# Side-chain changes in an antibody Fv modelled against a RelE/StbE-family toxin

A helical tryptophan, flanked by acidic residues, is the landmark of this site on a type II toxin-antitoxin system mRNA interferase toxin (RelE/StbE family) from Nitrososphaerota. The sequence shown may be one domain of the protein. All structures and outcomes here come from computer prediction, and none has been measured in a laboratory.

Target: MEKYRIQVARRFEKDFRTLDWEMKRRADSIIRRLEAEPFIGKPLRGELKGKRSLRIGNYRIIYVIDEKNRIITLLTIRPRRTAYR

Starting Fv: VH: DVQLQESGPSLVKPSQTLSLTCSVTGDSLSSEGWSWIRKFPGNRLEYMGYVLVIGITLYNPSLKSRISITRDTSKNQYYLDLNSVTTEDTATYYCANIEQNYWGQGTLVTVSA VL: DIVLTQSPATLSVTPGNSVSLSCRASQSRKAPFHWYQQKSHESPRLLIKYTSQSMSGIPSRFSGSGSGTDFTLSINSVETEDFGMYFCQQLGKNPPTFGGGTKLEIK

Backbone model:
């Protein structure tokens, strides 16, 4: 089964670069899992319907899946309290 | 098994760009990031940078204006470019996958007029 | 920047004896702390990650401990293959830093 390709939104890269090195490495490890397991994140509702959330410690990654093209787009990584915005 | 090998020039003149290649062979662990680390004369180690699977690179801030780390997944190669070198950049350069404990043999690069 | 001070700079030991290598951080951080070994003419290798977690294939005679600013690598019953350089490293703060190393040599 061919893995999904990861795309990174500009906002995600900006957020990611503010993390300390340990959190960056943990996030990278979890992002690699998404290539094979795109649906492990929790589906979101309301304004964020169609997006998914994946927890990493006190942060979460918000992402979307394009199943047709097998692409995952990472939208943002934020503290849990603010990531749904 | 996985093997890493650094290659590139052993002598570079001041102000030039130091360019190294890390070639990976064998069973590559596909989802790990790759690091560049150097050892100066006198046994001081410096972590230079790390490239993620998603193409984001993390650099030591002391090198940020001079360093570029890139990869070519079709060739299974990782690259280090260090611009505007001085004699203080003389060191043995290693590529590594630290979490799997895969290291190249290291390549000594001397920066000298 | 966090400065890591390793002591002693050189530690001479007779094989069979046990030793402890010290690493002190200039500030207390809740960042990952690792130990590396580099033997002569070899590449470094990661021995201990996260203060006390041994990497796969590392002999059980190596152990790590510590907290706050003081970290220790212990080698029980040193073997001749253990001689070489040992480095500590902290992660999680940018830039990551290494200690200056301790040379473990035969007495």
């Amino acid at each position: 089964m061919e893995k999904y390709r990861i795309q990174v939104a500009r906002r995600f890269e900006k957020d990611f670069r503010t993390l300390d090195w340990e959190m960056k490495r943990r996030a990278d490890s979890i992002i690699r899992r998404l290539e094979a397991e795109p649906f492990i994140g929790k589906p979101l509702r309301g304004e964020l319907k169609g997006k998914r959330s994946l927890r990493i410690g006190n942060y979460r990654i918000i992402y979307v899946i394009d199943e047709k093209n097998r692409i995952i787009t990472l939208l943002t990584i934020r503290p849990r309290r603010t990531a749904y915005r | 098994d996985v093997q890493l090998q650094e290659s590139g020039p052993s002598l570079v003149k001041p102000s030039q760009t130091l360019s190294l290649t890390c070639s990976v062979t064998g069973d590559s662990l596909s989802s790990e990031g790759w690091s560049w680390i150097r050892k100066f004369p006198g046994n001081r180690l410096e972590y230079m940078g790390y490239v993620l699977v998603i193409g984001i690179t993390l650099y030591n801030p002391s090198l940020k204006s001079r360093i570029s780390i890139t990869r070519d997944t079709s060739k299974n190669q990782y690259y280090l470019d260090l611009n505007s070198v001085t004699t203080e950049d003389t060191a043995t350069y290693y590529c590594a996958n630290i979490e799997q404990n895969y290291w190249g043999q290291g390549t000594l690069v001397t920066v000298s007029a | 920047d966090i400065v890591l001070t390793q002591s002693p700079a050189t530690l001479s030991v007779t094989p069979g004896n046990s030793v402890s290598l010290s690493c002190r951080a200039s500030q207390s951080r809740k960042a990952p702390f690792h130990w590396y070994q580099q033997k002569s003419h070899e590449s470094p290798r990661l021995l201990i990650k996260y203060t006390s977690q041994s990497m796969s294939g590392i002999p059980s005679r190596f152990s790590g401990s510590g907290s706050g600013t003081d970290f220790t690598l212990s080698i029980n019953s040193v073997e001749t293959e253990d001689f070489g350089m040992y480095f500590c490293q902290q992660l999680g703060k940018n830039p990551p830093t290494f200690g200056g190393g301790t040379k473990l040599e035969i007495k």

Antibody residues carry H: (heavy chain) or L: (light chain), and target residues have no prefix. Numbering is sequential along each chain. Each candidate is built from and compared with the parent sequence, the leading design at that point.

Initially, CDR-H2 supplies most contacts. H:Ile54 lies against Ile6, Val8 and Ile31, H:Ile56 against Glu13 and Phe16, and H:Tyr47, H:Leu58 and L:Pro96 against Trp21.

## Candidate 1

L:p.Gly92Trp leaves predicted binding essentially unchanged. This CDR-L3 glycine grazes Asp20, Trp21 and Glu22, whereas tryptophan brushes only Asp20, so the large ring finds little surface to cover. The parent sequence is kept.

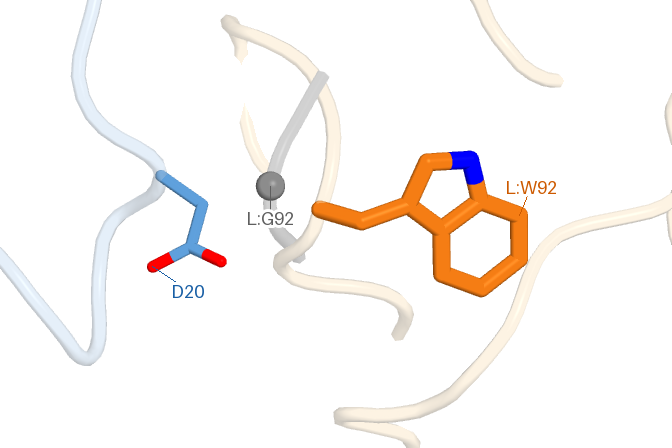
L:p.Gly92Trp near Asp20, with the old binder laid onto the new pose, the old side chain gray, the new one orange and target residues blue. Here and below, any dashes link polar atoms that lie close in one sampled model; the text follows the consensus of the predictions, so the two can differ.

## Candidate 2

H:p.Ser30Thr + H:p.Glu99Ala + L:p.Tyr50Glu comes out about level in the prediction and is not adopted. Position H:30 in CDR-H1 makes no lasting contact either way. The other changes remove only glancing contacts, from CDR-H3 to Arg25 and from CDR-L2 to Glu22, which probably contribute little.

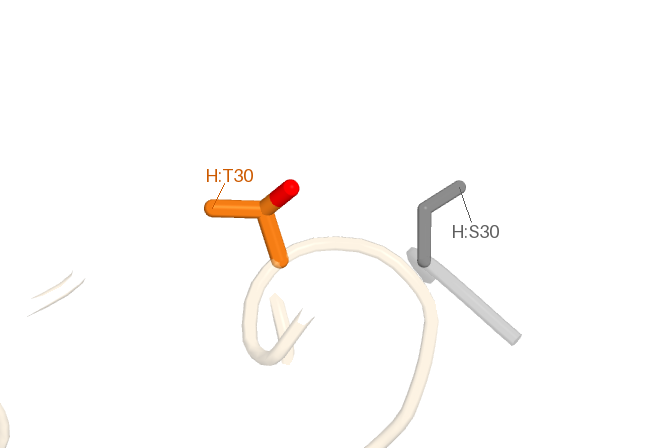
H:p.Ser30Thr, with the old binder laid onto the new pose and no target residue near enough to draw.

## Candidate 3

H:p.Ile56Arg + H:p.Leu58Lys + L:p.Gly92Asn is a poorer predicted binder and is discarded. The model cannot place it reliably, so its contacts are unknown. In the parent sequence, H:Ile56 covers Glu13 and Phe16, and H:Leu58 covers Trp21 and Lys24. Positive charges may suit this aromatic surface poorly, especially beside Lys24, but no change is tested alone.

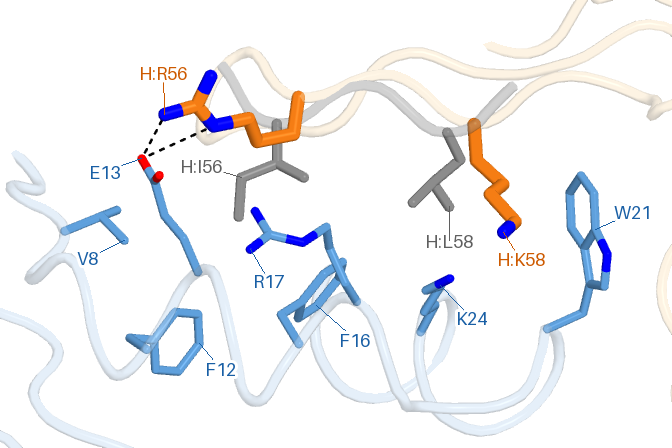
H:p.Ile56Arg + H:p.Leu58Lys with Val8, Phe12, Glu13, Phe16, Arg17, Trp21 and Lys24.

## Candidate 4

H:p.Leu29Asp + H:p.Tyr50Asp + L:p.Pro95Thr gives a predicted gain. In CDR-H2, the hydrogen bonds from H:Tyr50 to Asp28 and Arg32 give way to a salt bridge between H:Asp50 and Arg25. H:Asp29 makes no lasting contact, and L:Thr95 just reaches Trp21.

Nearby in CDR-L3, L:Leu91 now rests against Trp21, while L:Lys93 meets Asp20 and forms a main-chain hydrogen bond with Trp21. Either the charge pairing or this closer fit could contribute. All three changes enter the parent sequence.

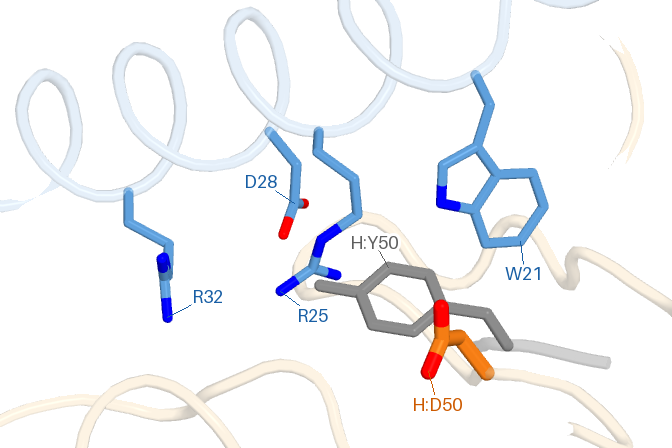
H:p.Tyr50Asp with Trp21, Arg25, Asp28 and Arg32.

## Candidate 5

With H:p.Ser30Glu + H:p.Asp50Met + H:p.Thr57Asp, predicted binding is about the same. Methionine gives up the Arg25 salt bridge, H:Asp57 loses a faint Arg17 contact, and H:Glu30 only skims Lys3 and Arg32.

Elsewhere, H:Val53 gains Ile31, but H:Arg71 approaches the like-charged Arg32, the H:Glu32 salt bridge to Arg32 disappears, and H:Leu58 and L:Lys93 lose contacts with Trp21. These losses do not explain the level result, which suggests that the H:Asp50 bridge is dispensable. The parent sequence stands.

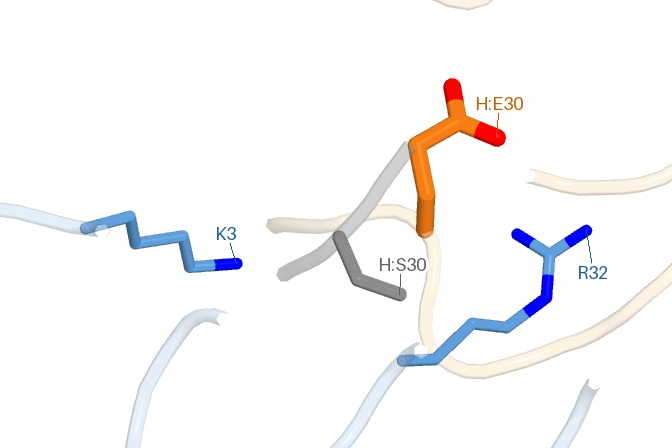
H:p.Ser30Glu with Lys3 and Arg32.

## Candidate 6

H:p.Val53Tyr makes predicted binding much stronger. Valine at this CDR-H2 position touches Arg32 and hydrogen-bonds to Asp28 through its backbone. Tyrosine keeps both interactions, extends to Ile6 and Glu35, and adds a hydrogen bond to Glu35.

The gain belongs to this single change. A likely reason is that the ring offers a broad face to the long arginine side chain while the hydroxyl can reach a carboxylate. H:Tyr53 is carried forward.

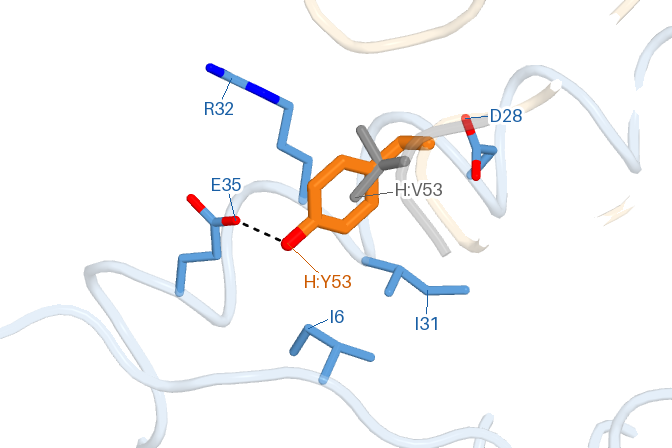
H:p.Val53Tyr with Ile6, Asp28, Ile31, Arg32 and Glu35.

## Candidate 7

H:p.Tyr53Lys + H:p.Leu58Lys + L:p.Gly92Leu comes out far behind in the prediction and is dropped. No dependable binding geometry emerges. The changes remove the tyrosine ring and introduce positive charges where the parent sequence meets Arg32 and Lys24, so lost packing and repulsion are both plausible. The effect of leucine near Trp21 cannot be separated from these.

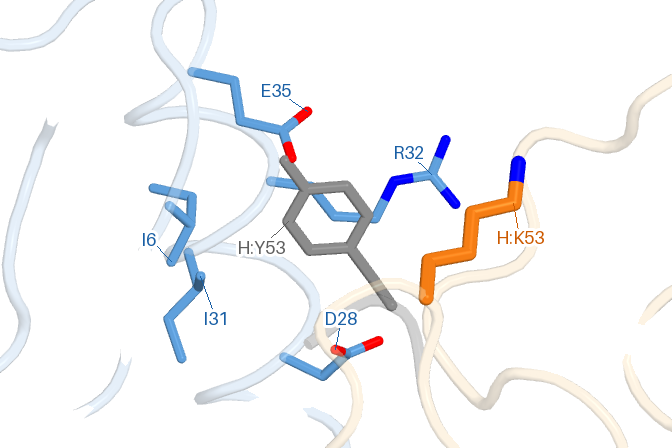
H:p.Tyr53Lys with Ile6, Asp28, Ile31, Arg32 and Glu35.

## Candidate 8

H:p.Glu99Tyr + L:p.Pro96Tyr brings a large predicted loss. In CDR-H3, tyrosine still lies against Arg25 but cannot keep the salt bridge that glutamate now forms. In CDR-L3, L:Tyr96 retains the Trp21 contact and adds a hydrogen bond to its backbone. The lost charge pair or crowding by two rings may be responsible, although the contacts hardly account for so large a drop. Neither change is kept.

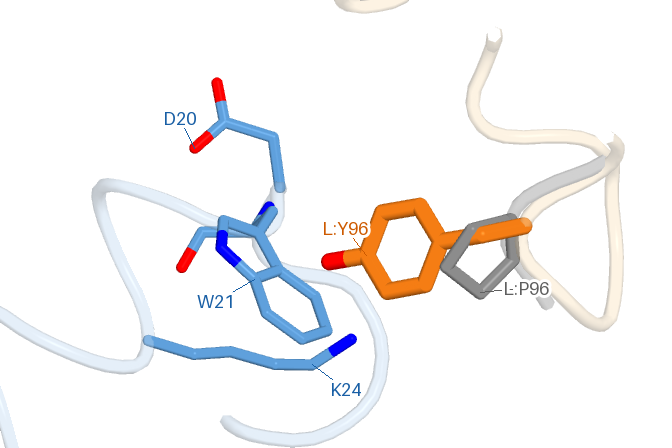
L:p.Pro96Tyr with Asp20, Trp21 and Lys24, the old binder laid onto the new pose.

## Candidate 9

Predicted binding is much weaker with H:p.Asp29Asn + H:p.Ser30Pro + H:p.Ile54Pro. In CDR-H1, a backbone hydrogen bond to Arg32 shifts from H:29 to H:30. H:Pro54 touches Val8 and Ile31 but loses the isoleucine's Phe16 contact and backbone bond to Asp28. Proline lacks an amide hydrogen and restricts the backbone, so the two prolines may distort their loops. The candidate is set aside.

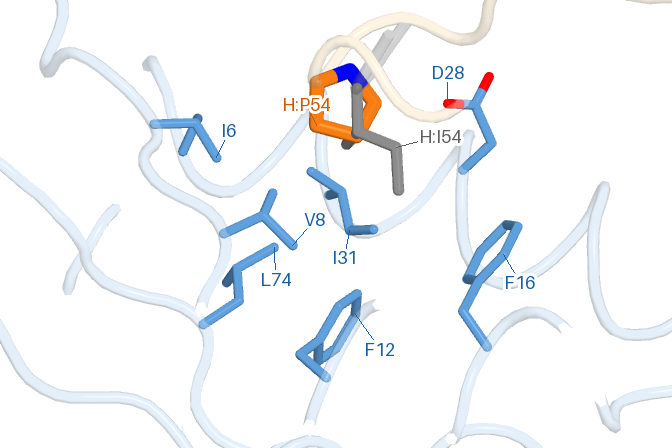
H:p.Ile54Pro with Ile6, Val8, Phe12, Phe16, Asp28, Ile31 and Leu74.

## Candidate 10

H:p.Asp50Trp + H:p.Thr57Tyr is a poorer predicted binder and goes no further. Tryptophan trades the Arg25 salt bridge for contact with Trp21, Lys24 and Arg25, and H:Tyr57 keeps the backbone bond to Arg17. H:Glu99 settles against Arg25, while H:Ile54 leaves Phe16. Because candidate 5 loses the same bridge without a net cost, added bulk displacing CDR-H2 seems the likelier explanation.

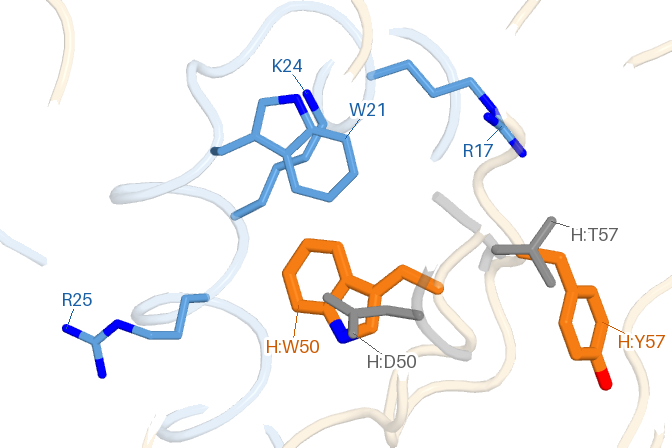
H:p.Asp50Trp + H:p.Thr57Tyr with Arg17, Trp21, Lys24 and Arg25.

## Candidate 11

H:p.Ser35Gly + H:p.Ile54Tyr + H:p.Ile98Pro comes out behind in the prediction. H:Tyr54 reaches Ile6, Val8 and Ile31 and hydrogen-bonds to Asp28, but it loses Phe16. H:Gly35 gives up a marginal Arg25 contact, and H:98 has no lasting contact before or after. The ring may fit less well than isoleucine, or glycine and proline may unsettle CDR-H1 and CDR-H3. The parent sequence is retained.

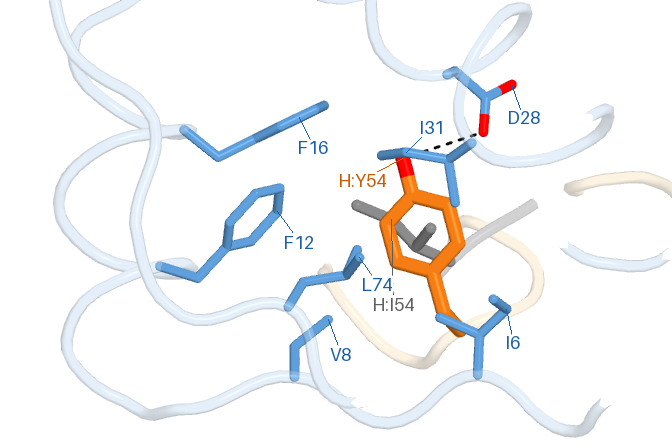
H:p.Ile54Tyr with Ile6, Val8, Phe12, Phe16, Asp28, Ile31 and Leu74.

## Candidate 12

H:p.Ser31Ala + H:p.Ser35Val + H:p.Tyr53Asp yields a predicted loss and is not retained. The CDR-H1 changes remove light contacts with Arg32 and Arg25. H:Asp53 keeps the Arg32 contact and the backbone bond to Asp28, but loses Ile6 and puts a negative charge beside Glu35, where tyrosine forms a hydrogen bond. H:Glu32 also approaches Asp28. Repulsion between acids probably contributes.

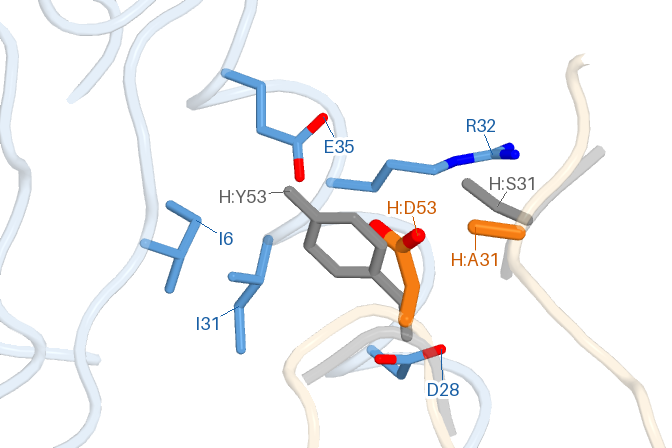
H:p.Tyr53Asp + H:p.Ser31Ala with Ile6, Asp28, Ile31, Arg32 and Glu35.

## Candidate 13

H:p.Leu58Phe + H:p.Glu99Asp + L:p.Pro32Leu is a better predicted binder. Phenylalanine keeps the leucine's contacts with Trp21 and Lys24 and adds Phe16 and Arg17. H:Asp99 preserves the Arg25 salt bridge and also lies against that residue. In CDR-L1, leucine only brushes Asp20 and Glu22, loosening the proline's contact with Glu22.

L:Gly92 gains a backbone bond to Trp21 and L:Lys93 meets Thr18, while H:Tyr47 leaves Trp21 and H:Tyr53 leaves Ile6. Wider coverage of the aromatic surface is one possible cause of the gain. The three changes are adopted together.

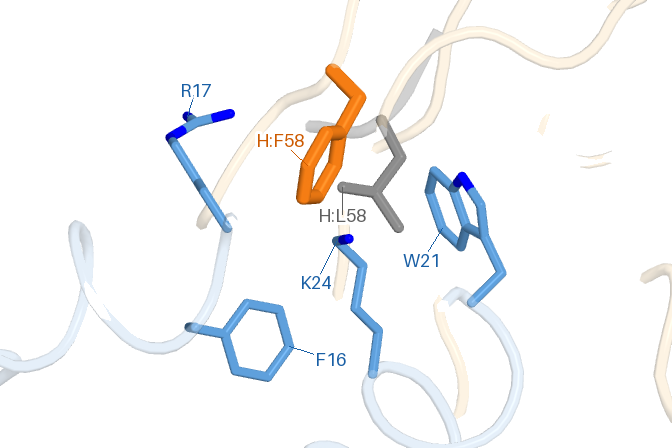
H:p.Leu58Phe with Phe16, Arg17, Trp21 and Lys24.

## Candidate 14

H:p.Leu52Ser + H:p.Asn101Gln comes out ahead in the prediction. The smaller serine keeps Phe16 and releases Asp28, while H:101 in CDR-H3 stays clear of the target. H:Tyr53 and H:Ile54 lose their backbone bonds to Asp28, but the former now lies against Asp28 and the latter against Val8. H:Tyr47 regains Trp21 as H:Asp50 leaves it.

Removing bulk may let CDR-H2 settle more comfortably, though serine is not tested alone. Both changes join the parent sequence.

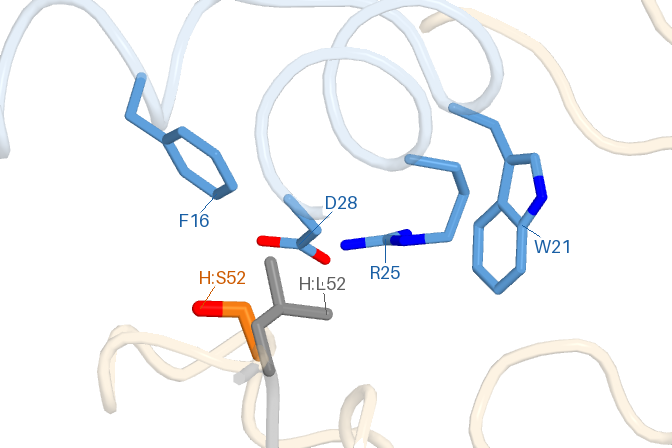
H:p.Leu52Ser with Phe16, Trp21, Arg25 and Asp28.

## Candidate 15

H:p.Ser31Val makes no clear difference to predicted binding. Both side chains merely graze Arg32, so this edge of CDR-H1 apparently offers little for a hydrophobic group to cover. Serine stays.

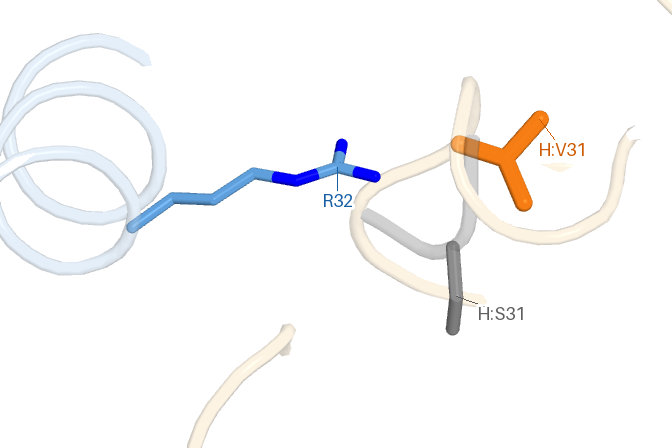
H:p.Ser31Val with Arg32.

## Candidate 16

For H:p.Ser30Leu + H:p.Tyr53His + H:p.Ile56Asp, predicted binding is far weaker. Histidine bonds to Asp28 and touches Ile31 and Arg32, but no longer reaches Glu35. H:Asp56 keeps Phe16 and pairs with Lys24, giving up Glu13 and Arg17. H:Leu30 loses a faint Arg32 contact.

H:Asp50 gains bonds to Trp21 and Arg25, and H:Glu32 lies against Arg32. However, H:Ser52 leaves Phe16, H:Thr57 loses its Arg17 bond, and L:Lys30 loses its Asp20 salt bridge. The new polar interactions apparently fail to compensate, and the candidate is discarded.

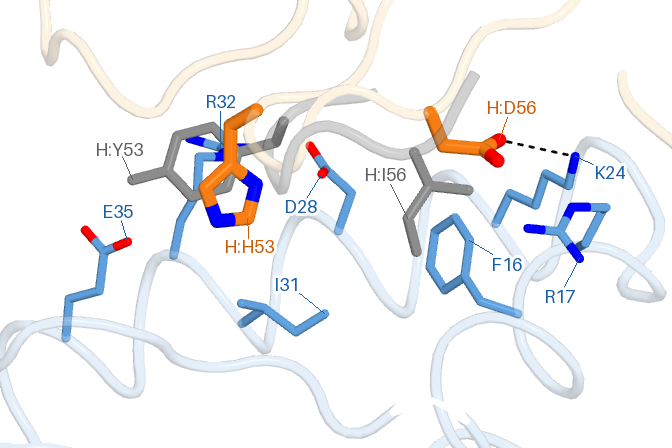
H:p.Tyr53His + H:p.Ile56Asp with Phe16, Arg17, Lys24, Asp28, Ile31, Arg32 and Glu35.

## Candidate 17

L:p.Leu91Pro causes a large predicted loss. Proline still touches Trp21, and H:Asp99 and L:Tyr50 now do too, while H:Tyr53 recovers its backbone bond to Asp28. However, H:Tyr47 leaves Trp21, and H:Ile54 loses Val8 and Phe12. Since this light-chain change alone disturbs heavy-chain contacts, proline may reshape CDR-L3 and shift the whole Fv. Leucine is kept.

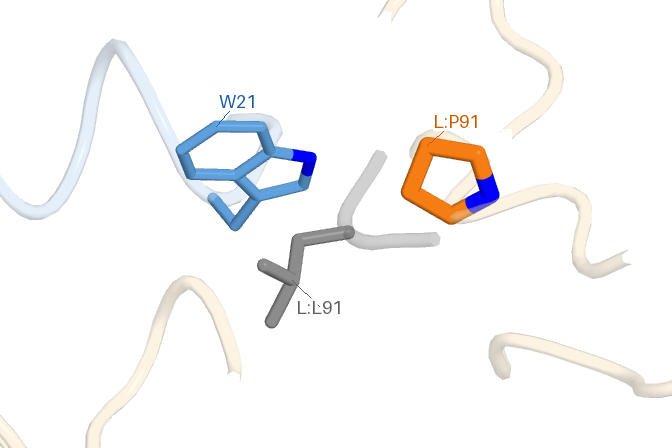
L:p.Leu91Pro with Trp21.

## Final design and what the predictions favor

Candidate 14 is the best design overall, with a confidently modelled interface and much stronger predicted binding than the start. It carries H:p.Leu29Asp + H:p.Tyr50Asp + H:p.Leu52Ser + H:p.Val53Tyr + H:p.Leu58Phe + H:p.Glu99Asp + H:p.Asn101Gln + L:p.Pro32Leu + L:p.Pro95Thr.

Final Fv: VH: DVQLQESGPSLVKPSQTLSLTCSVTGDSDSSEGWSWIRKFPGNRLEYMGDVSYIGITFYNPSLKSRISITRDTSKNQYYLDLNSVTTEDTATYYCANIDQQYWGQGTLVTVSA VL: DIVLTQSPATLSVTPGNSVSLSCRASQSRKALFHWYQQKSHESPRLLIKYTSQSMSGIPSRFSGSGSGTDFTLSINSVETEDFGMYFCQQLGKNTPTFGGGTKLEIK

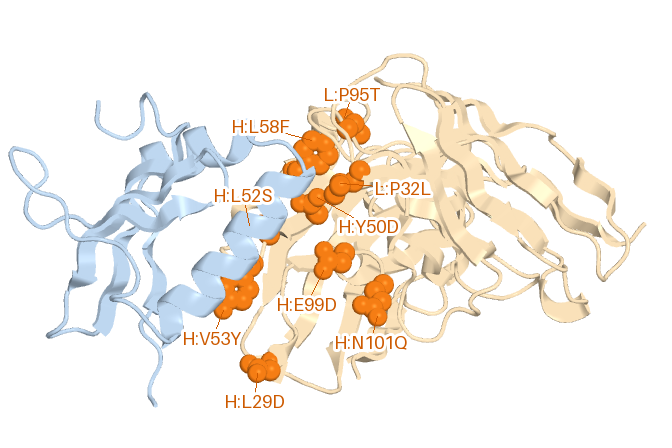
The final complex, with the target pale blue, the binder pale orange and side chains that differ from the start shown as orange spheres.

The predictions most clearly favor tyrosine at H:53, lying against Asp28 and Arg32 and hydrogen-bonding to Glu35. They also favor keeping isoleucine at H:54, against Val8, Phe12 and Ile31, and at H:56, against Glu13, Phe16 and Arg17. Trp21 takes a largely nonpolar surround of H:Tyr47, L:Leu91 and L:Pro96, with a main-chain bond from L:Gly92.

Complementary charges complete the modelled interface: H:Glu32 pairs with Arg32, and L:Lys30 with Asp20 and Glu22. The backbones of H:Asp29 and H:Thr57 bond to Arg32 and Arg17. H:Ser52, H:Phe58 and the aspartates at H:50 and H:99 arrive in combinations with predicted gains, but their individual value is uncertain. Of these, only H:Ser52 is among the main contacts of the final model, where H:Ile98 lies against Arg25.

The predictions argue directly against proline at L:91. On the weaker evidence of combined changes, they also disfavor charges at H:53, H:56 and H:58, histidine at H:53, proline or tyrosine at H:54, tryptophan at H:50, and tyrosine at H:99 and L:96.